# Fitting a minibinder to a nitrite reductase subunit

How can one small protein satisfy a surface where greasy side chains, charged groups and exposed backbone lie close together? Nonpolar patches favor being covered, but any polar group covered along with them needs a partner to replace the water it loses. That is the problem posed by this site on the small subunit of nitrite reductase (NADH).

Target sequence: MTVILDREKLMGAPTASGWHRVCAIDELEPAWGEAALVGGKQVALFRTTPDEVLAVSQQDPATLSNVMARGIVGSRGSRPTIASPLHKEVYDLETGECFTNPELRLASYATRLVDGYVEVAV

Starting binder, 69 residues: GIYLFITFLTEEEAIEFAKKIAESGLKDIKVELYEGNNLIVEVSEEDKKKLKEFMKKNGERLQLIAIVN

A model of the two together, with the target as the first chain:
Amino acid sequence: MTVILDREKLMGAPTASGWHRVCAIDELEPAWGEAALVGGKQVALFRTTPDEVLAVSQQDPATLSNVMARGIVGSRGSRPTIASPLHKEVYDLETGECFTNPELRLASYATRLVDGYVEVAV
Amino acid sequence: GIYLFITFLTEEEAIEFAKKIAESGLKDIKVELYEGNNLIVEVSEEDKKKLKEFMKKNGERLQLIAIVN
């Protein structure tokens, strides 16, 4: 049984581009992606260090599917990475660069930590 | 309540999980499909933890995060 949500209350009116408070950083577990809907955009969040969160688009540019939060976090040297859950593409979480296909780039969003809360600019 | 956003790899998985939530006995949970393969869920803050545990038992890497406006 599915209950219909009030979309207007849920989404609110999007503000102009700006910072949105998403969650407390302590709610994020390392190595697990978390999905958020921020100002109508699907964002994948990854806690890569105790005090750092990186935000990228949920949309895998190789497949156009909104799945990146379900990907596998890794590293290549000091570079944090995210592997697509649907394909073998691996993206640099900081730059969005795809390691094997220079035509692909995973969109990213600015983040900051304010009073223990993660904020994302969309 | 709070609003959570849950990502699945396919629409079929999202629909299947929505049915599991409906059968779970958790009260006052509202669920909607969003863009095919995601669920938007409204729960109380008290029930967020229960839902998270329910999801872990029913999914390998399901994550919960806020929806913000």
């Amino acid at each position: 049984m599915t209950v219909i949500l009030d979309r207007e209350k849920l989404m609110g009116a999007p503000t102009a581009s700006g910072w949105h408070r998403v969650c407390a950083i302590d709610e994020l577990e390392p190595a697990w992606g978390e999905a958020a809907l921020v100002g109508g955009k699907q964002v994948a969040l990854f806690r890569t260090t105790p005090d750092e969160v990186l935000a990228v688009s949920q949309q895998d540019p190789a497949t156009l599917s909104n799945v990146m939060a379900r990907g596998i976090v890794g590293s290549r040297g000091s570079r944090p990475t995210i592997a697509s859950p649907l394909h073998k593409e691996v993206y640099d979480l900081e730059t969005g660069e795809c390691f094997t296909n220079p035509e692909l780039r995973l969109a990213s969003y600015a983040t900051r930590l304010v009073d223990g809360y993660v904020e994302v600019a969309v | 309540g709070i609003y959570l956003f849950i990502t699945f790899l396919t629409e079929e998985e999202a629909i299947e999980f929505a049915k599991k939530i409906a059968e779970s006995g958790l009260k006052d949970i509202k669920v909607e499909l969003y863009e095919g393969n995601n669920l938007i869920v409204e729960v109380s803050e008290e029930d967020k933890k229960k839902l998270k545990e329910f999801m872990k038992k029913n999914g390998e890497r399901l994550q919960l995060i806020a929806i913000v406006n």

All structures and outcomes here reflect how a predictive model sees the interface, and none comes from an experiment. Each candidate adds its mutations to the best design so far, and mutated positions always belong to the binder.

## The strands and their neighboring loops

What does F8W+Y34W+N38M do? Binder Phe8 grazes target Val67 and Arg70. Binder Tyr34, on the second strand, lies against target Arg7, Met11, Leu37 and Gln42, and binder Asn38, on the third, hydrogen-bonds to that glutamine.

Result: The modelled interface deteriorates sharply, and the binder cannot be placed reliably. All three side chains grow, so crowding is a possible cause.

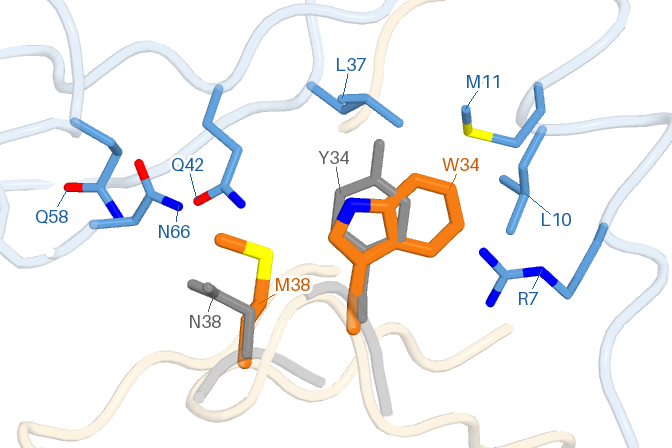
Y34W and N38M, old side chains in gray and new in orange, with target residues including Arg7, Met11, Leu37 and Gln42 in blue. Throughout, dashed lines are the polar contacts of just the one model drawn; the description keeps to bonds found in a majority of the models.

How does T7D+L64Y+I65N fare? On the binder's first strand, Thr7 hydrogen-bonds to target Gln58 and, through its backbone, to Arg70. In the binder's C-terminal loop, Leu64 brushes target Glu34, while Ile65 covers target Val22, Cys23, Glu34, Ala35 and Ala36.

Result: The modelled interface deteriorates. The new aspartate forms a salt bridge with target Arg70, but binder Asn65 rests only on target Ala35. Losing nonpolar cover and the bond to Gln58 may outweigh the charge pairing.

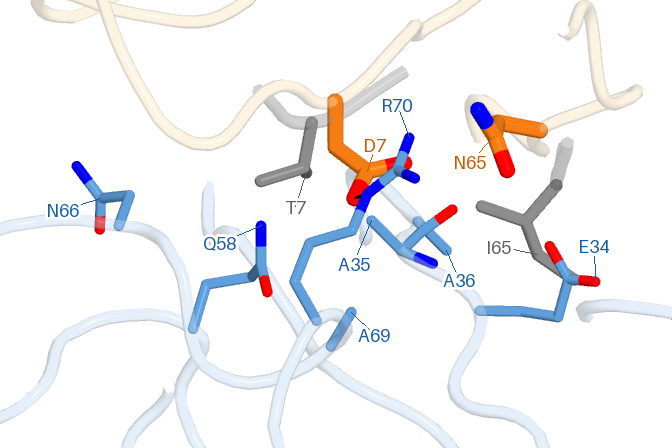
I65N and T7D with target Glu34, Ala35, Ala36, Gln58 and Arg70.

What about T7S+K19E+L62N? Binder Thr7, the partner of target Gln58 and Arg70, loses a methyl group. Binder Lys19, on the first helix, has no lasting contact, and loop residue Leu62 skims target Trp32 and Arg70.

Result: The modelled interface improves greatly, and all three mutations carry forward. Binder Ser7 keeps the threonine's hydrogen bonds. Binder Asn62 settles against target Trp32 and Glu34, bonding to Glu34 and the Gly33 backbone. An amide plausibly suits this polar edge better than leucine, though its contribution is not isolated.

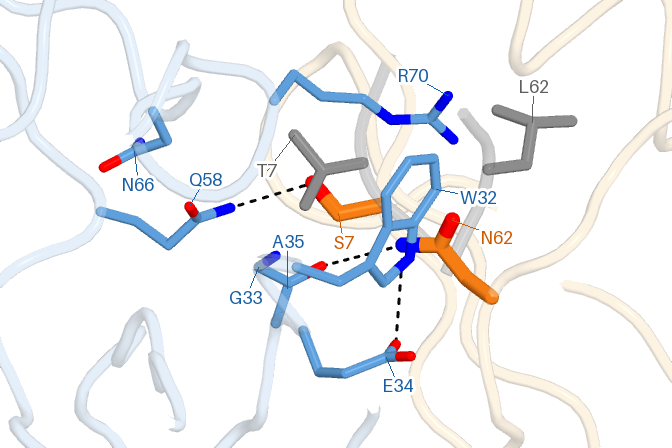
T7S and L62N with target Trp32, Gly33, Glu34, Gln58 and Arg70.

What follows from trimming two side chains with A18G+I67V? Binder Ala18 sits on the first helix without a steady target partner, and Ile67, in the C-terminal loop, leans on target Leu37.

Result: The modelled interface improves, so both mutations stay. Valine still reaches Leu37 and binder Tyr34 gains packing against target Met11, although binder Asn62 loses its hydrogen bonds. These contacts do not clearly explain the gain.

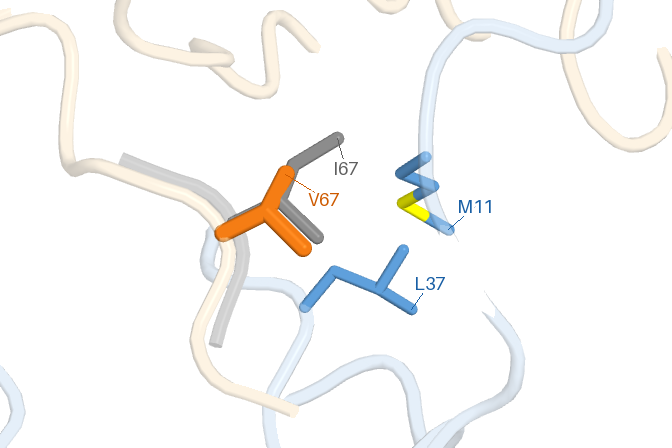
I67V beside target Met11 and Leu37.

How does the site respond to F5V+N38D+Q63N? From the first strand, binder Phe5 covers target Ala35, Ala36, Leu37 and Gln42. Binder Asn38 bonds to Gln42, and binder Gln63 lies along target Glu27 and Glu34, with a backbone bond to the latter.

Result: No dependable pose emerges, and the modelled interface deteriorates badly. Valine may leave a hollow where the ring sat, but the other mutations could also contribute.

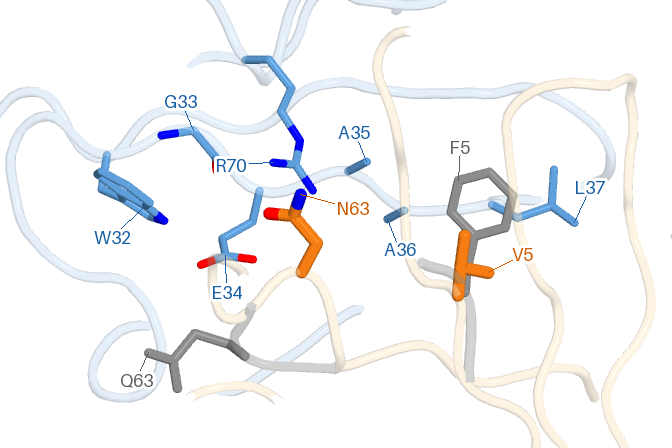
Q63N and F5V, laid onto the earlier design's pose, with target Glu34, Ala35, Ala36 and Leu37.

## The loops along the target's surface

Where does L9P+N37S+N62G lead? Binder Leu9 nestles against target Val67, Arg70 and Pro85, binder Asn37 bonds to the backbone of target Asn66, and binder Asn62 now only brushes target Glu34 and Arg70.

Result: The modelled interface deteriorates greatly as the binder shifts. Proline reaches only Arg70, serine loses the bond, and glycine merely grazes Glu34. Shorter side chains and altered backbone flexibility probably unsettle these loops.

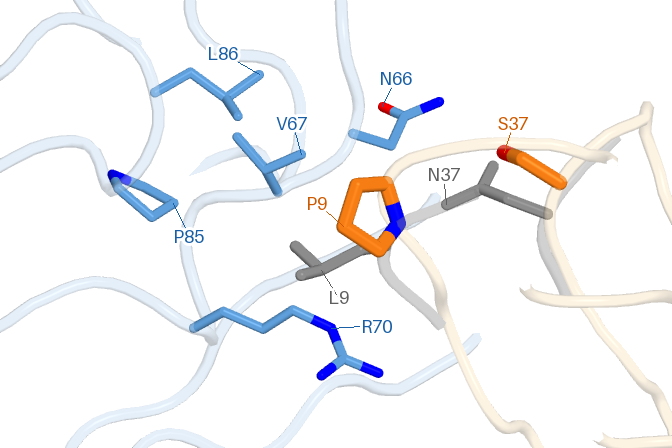
L9P and N37S with target Asn66, Val67, Arg70 and Pro85.

What happens with E42Q+I65M+V68N? Binder Glu42 hardly meets target Leu10, and binder Ile65 contacts target Glu34 and Ala36. Binder Val68 rests on target His20 and Val38 while pairing backbones with target Leu37 and Gly39.

Result: The modelled interface deteriorates severely. Backbone pairing survives, methionine adds target Cys23, and binder Gln42 stays peripheral. Binder Asn68 bonds to the backbone of target Arg21 but gives up the valine's packing, which may be the costlier change.

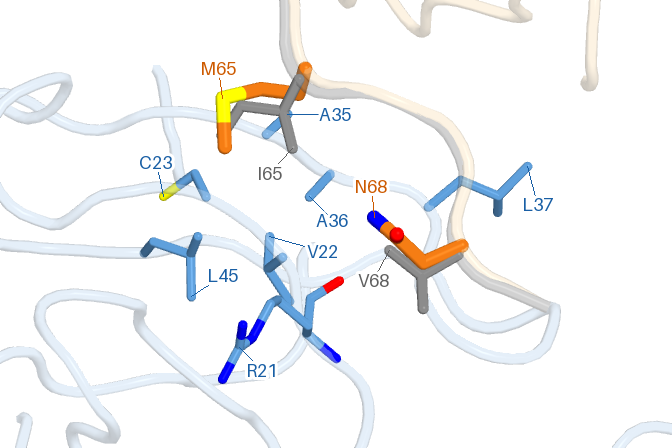
V68N and I65M with target Arg21, Val22, Cys23, Ala36 and Leu37.

How do the charge changes in F8D+L9I+E60R play out? Binder Phe8 lightly touches target Asn66, Val67 and Arg70, binder Leu9 sits against target Val67, Arg70 and Pro85, and binder Glu60 forms a salt bridge with that arginine.

Result: The pose moves, and the modelled interface deteriorates steeply. Binder Asp8 pairs with Arg70, but positions 9 and 60 lose their contacts and hydrogen bonds disappear elsewhere. The new bridge apparently cannot replace the old arrangement.

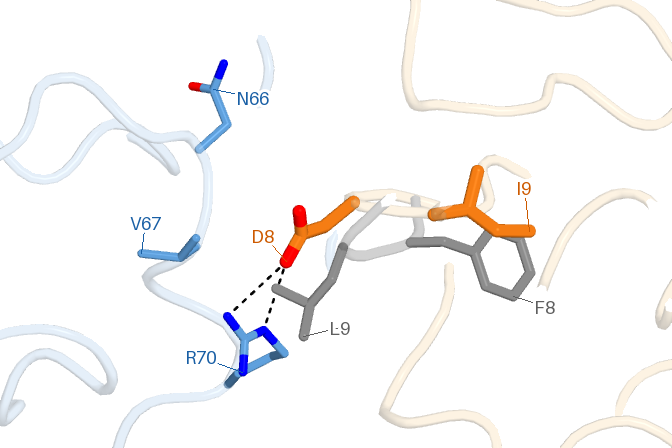
L9I and F8D, with the old binder laid onto the new pose, near target Asn66, Val67 and Arg70.

## The sheet face and its surroundings

What comes of F5Y+R61M? Binder Phe5, over target Ala35, Ala36, Leu37 and Gln42, gains a hydroxyl, while binder Arg61, against target Trp32, loses its charge.

Result: The modelled interface deteriorates greatly. Tyrosine keeps the ring's contacts and adds hydrogen bonds to target Gln42 and Gln58, but methionine leaves Trp32. Burying the hydroxyl, removing the arginine, or both could be responsible.

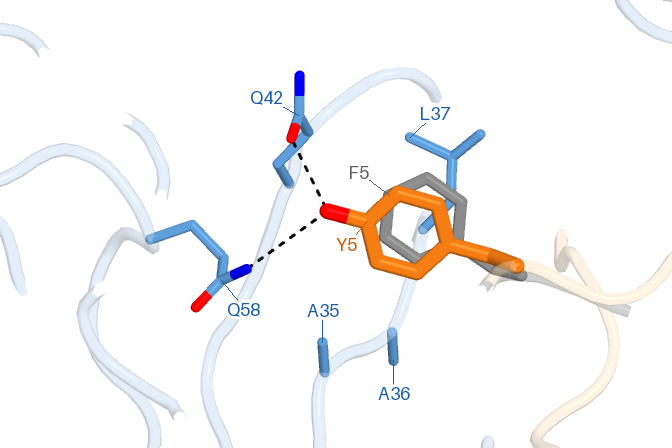
F5Y with target Ala35, Ala36, Leu37, Gln42 and Gln58.

Does a little extra bulk matter in V31L+V67I? Binder Val31, on the second strand, grazes target Val3, and binder Val67 contacts target Leu37.

Result: The modelled interface deteriorates sharply, even though leucine reaches target Met1 and isoleucine adds target Leu10. The contacts offer no clear reason, although both comparisons at position 67 are consistent with a preference for valine.

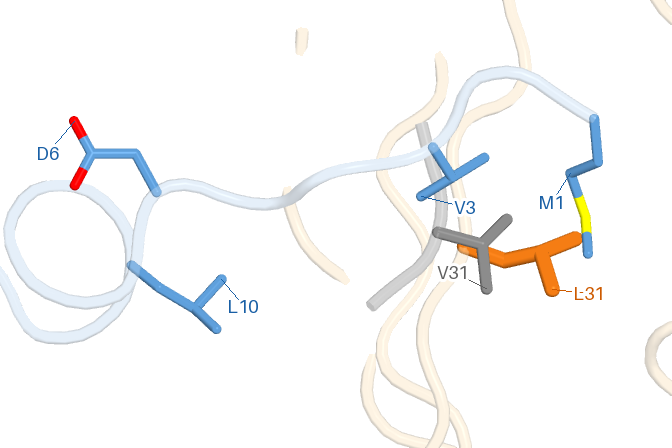
V31L near target Met1, Val3, Asp6 and Leu10.

And F5S+G18V+V31L? Binder Phe5 spans the target patch around Ala36, binder Gly18 has no regular partner, and binder Val31 just reaches target Val3.

Result: The modelled interface deteriorates severely, leaving the binder's position uncertain. As with valine at position 5, removal of the aromatic ring is a likely contributor.

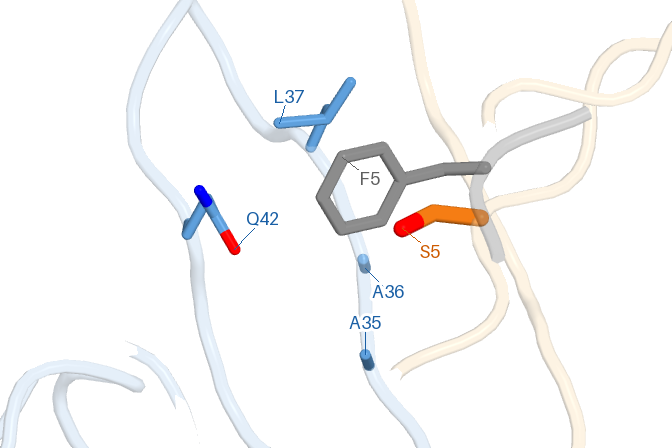
F5S with target Ala35, Ala36, Leu37 and Gln42.

What is the effect of F8R+L33F? Binder Phe8 skims target Asn66, Val67 and Arg70, whereas binder Leu33, on the second strand, makes no sustained contact.

Result: Here the modelled interface deteriorates greatly. The new phenylalanine only brushes target Arg7. The new arginine sits near target Arg70, which loses its bonds to binder Ser7 and Glu60, suggesting repulsion between the positive charges.

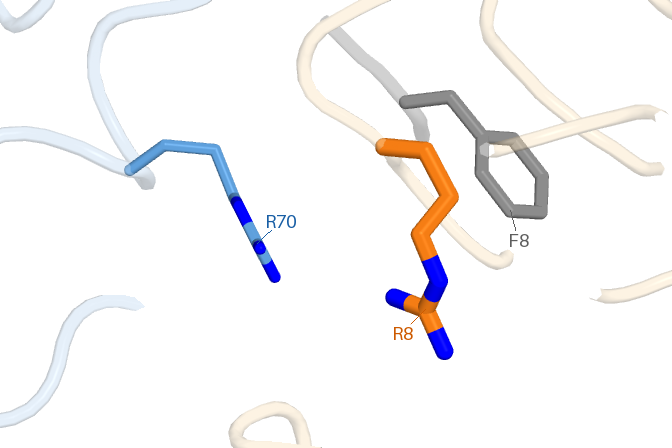
F8R beside target Arg70.

How does Y3T+I40W+N69T turn out? Binder strand residues Tyr3 and Ile40 both rest on target Leu10, and the backbone of binder Asn69 bonds to target His20.

Result: The modelled interface deteriorates badly, with no trustworthy placement. Shrinking one partner of Leu10 while enlarging the other may spoil the fit around it.

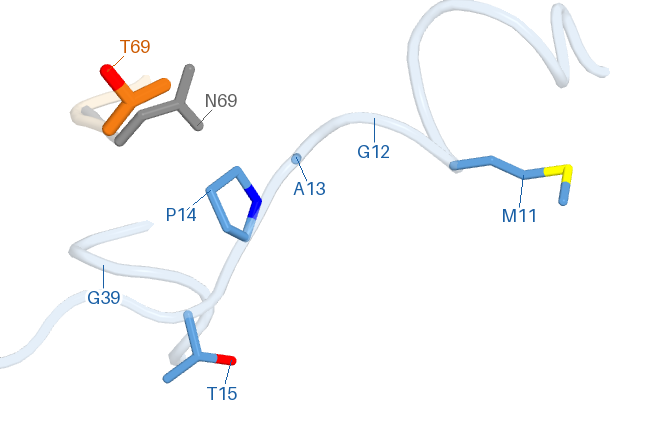
N69T with target Met11, Gly12, Thr15 and Gly39.

## The charged rim and nearby positions

What does E19K+K48R+A66P change? Binder Glu19 has no steady partner, binder Lys48 on the second helix grazes target Glu27, and binder Ala66 in the C-terminal loop brushes target Leu37.

Result: The modelled interface holds about level, and the mutations are not kept. Arginine forms a salt bridge with Glu27, while proline makes only light contact and lysine none. The bridge may add little because water competes for both charges.

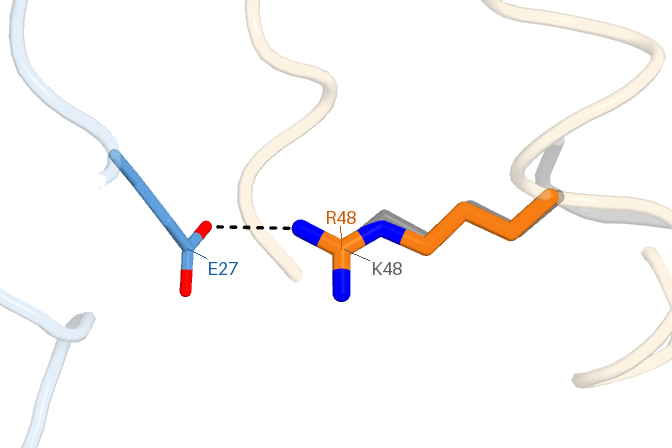
K48R beside target Glu27.

What should we expect of E19R+L33D+Q63M? Neither Glu19 nor Leu33 of the binder steadily meets the target, but its Gln63 lies against target Glu27 and Glu34.

Result: The modelled interface deteriorates steeply, and no pose is convincing. Aspartate, a poor strand former, might disturb the binder's fold, and methionine may suit the acidic rim less than glutamine.

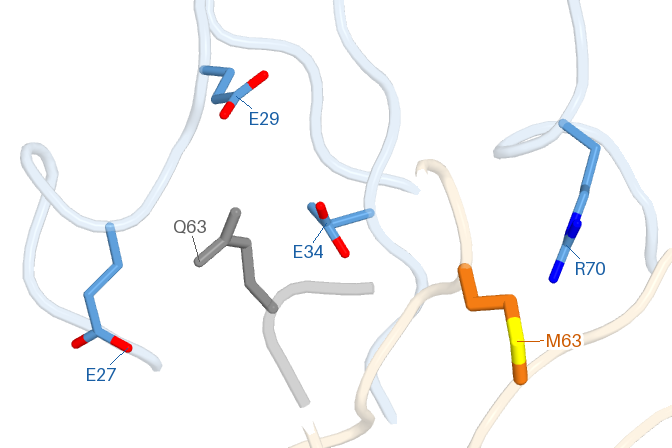
Q63M, laid onto the earlier design's pose, with target Glu27, Glu29, Glu34 and Arg70.

How does Y34K+E60I compare? Binder Tyr34 covers target Met11 and Leu37, and binder Glu60 pairs with target Arg70.

Result: With the binder no longer reliably placed, the modelled interface deteriorates greatly. Putting a charge over a nonpolar patch and removing Arg70's counter-charge are both plausible causes.

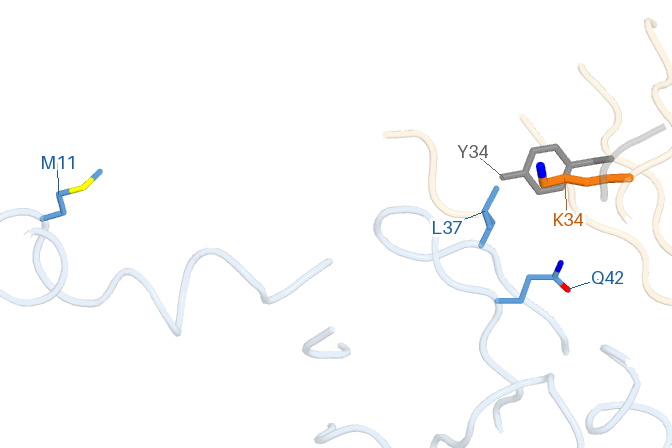
Y34K with target Met11, Leu37 and Gln42.

What if G18A+N62Q adds one carbon at each position? Binder Gly18 has no stable contact, and binder Asn62 lightly touches target Glu34 and Arg70.

Result: The modelled interface deteriorates. Alanine reaches target Met1, glutamine keeps the same faint contacts, and binder Tyr34 loses target Met11 while packing around target Leu5 increases. These mixed changes leave the cause unclear.

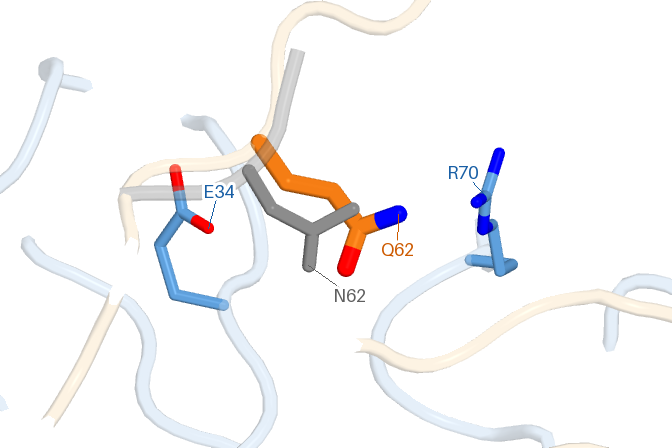
N62Q with target Glu34 and Arg70.

What does N38G+A66P bring? Binder Asn38 hydrogen-bonds to target Gln42, and binder Ala66 sits at the fringe of target Leu37.

Result: The modelled interface improves, and both mutations are kept. Glycine gives up the bond, and proline still only grazes Leu37. Elsewhere, binder Tyr3 meets target Lys9, binder Asn62 meets target Trp32, and binder Ser7 bonds to the backbone of target Asn66. The benefit may come from backbone shape. A66P also appeared in a neutral candidate, which hints at a role for glycine without isolating it.

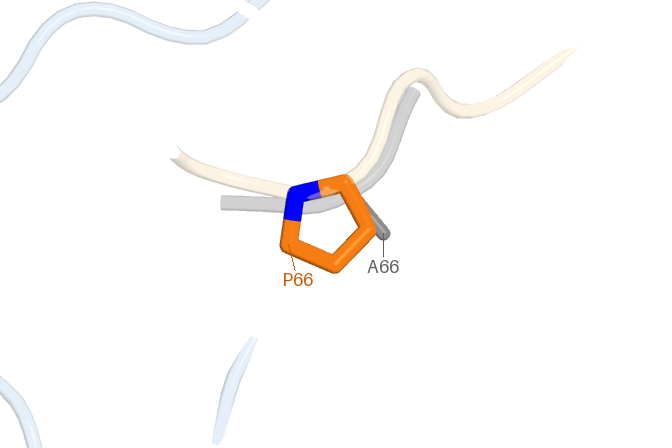
A66P, with no target residue close enough to be drawn.

## The whole interface

The best design overall carries T7S+A18G+K19E+N38G+L62N+A66P+I67V. Its modelled interface is confidently predicted and greatly improved over the start.

Final sequence: GIYLFISFLTEEEAIEFGEKIAESGLKDIKVELYEGNGLIVEVSEEDKKKLKEFMKKNGERNQLIPVVN

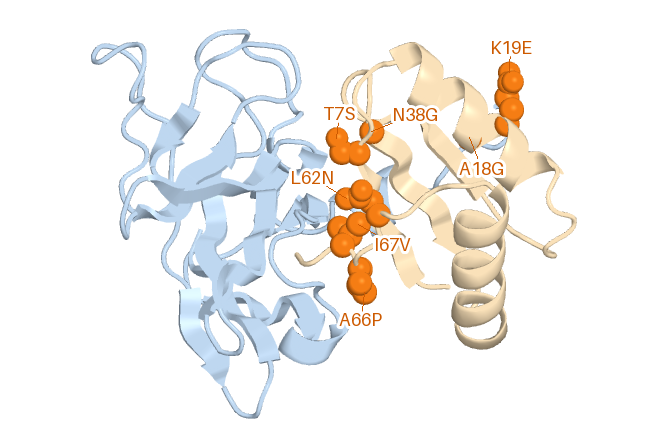
The final complex, with the target pale blue, the binder pale orange and the side chains that differ from the start as orange spheres.

The predictions favor nonpolar cover for the target's greasy patches: binder Phe5 over target Ala35 to Leu37, binder Tyr34 and Val67 on Leu37, and binder Tyr3 and Ile40 around target Leu10. They also favor binder Leu9 against target Val67 and Pro85, and branched nonpolar side chains at binder positions 65 and 68, with the latter's backbone paired to the target's.

On the polar side, they favor a small hydroxyl at binder position 7 for target Gln58, an acid at 60 for target Arg70, and binder Arg61, Asn62 and Gln63 along target Trp32 and Glu34. Glycines at binder positions 18 and 38 and proline at 66 accompany gains while making little direct contact.

The predictions disfavor replacing binder Phe5, Phe8 or Tyr34, putting polar groups at nonpolar packing positions, and bringing positive charge near target Arg70. Because every candidate combines mutations, these preferences are inferences. Added hydrogen bonds and salt bridges often accompany a poorer modelled interface, so each is best weighed against the contacts it displaces.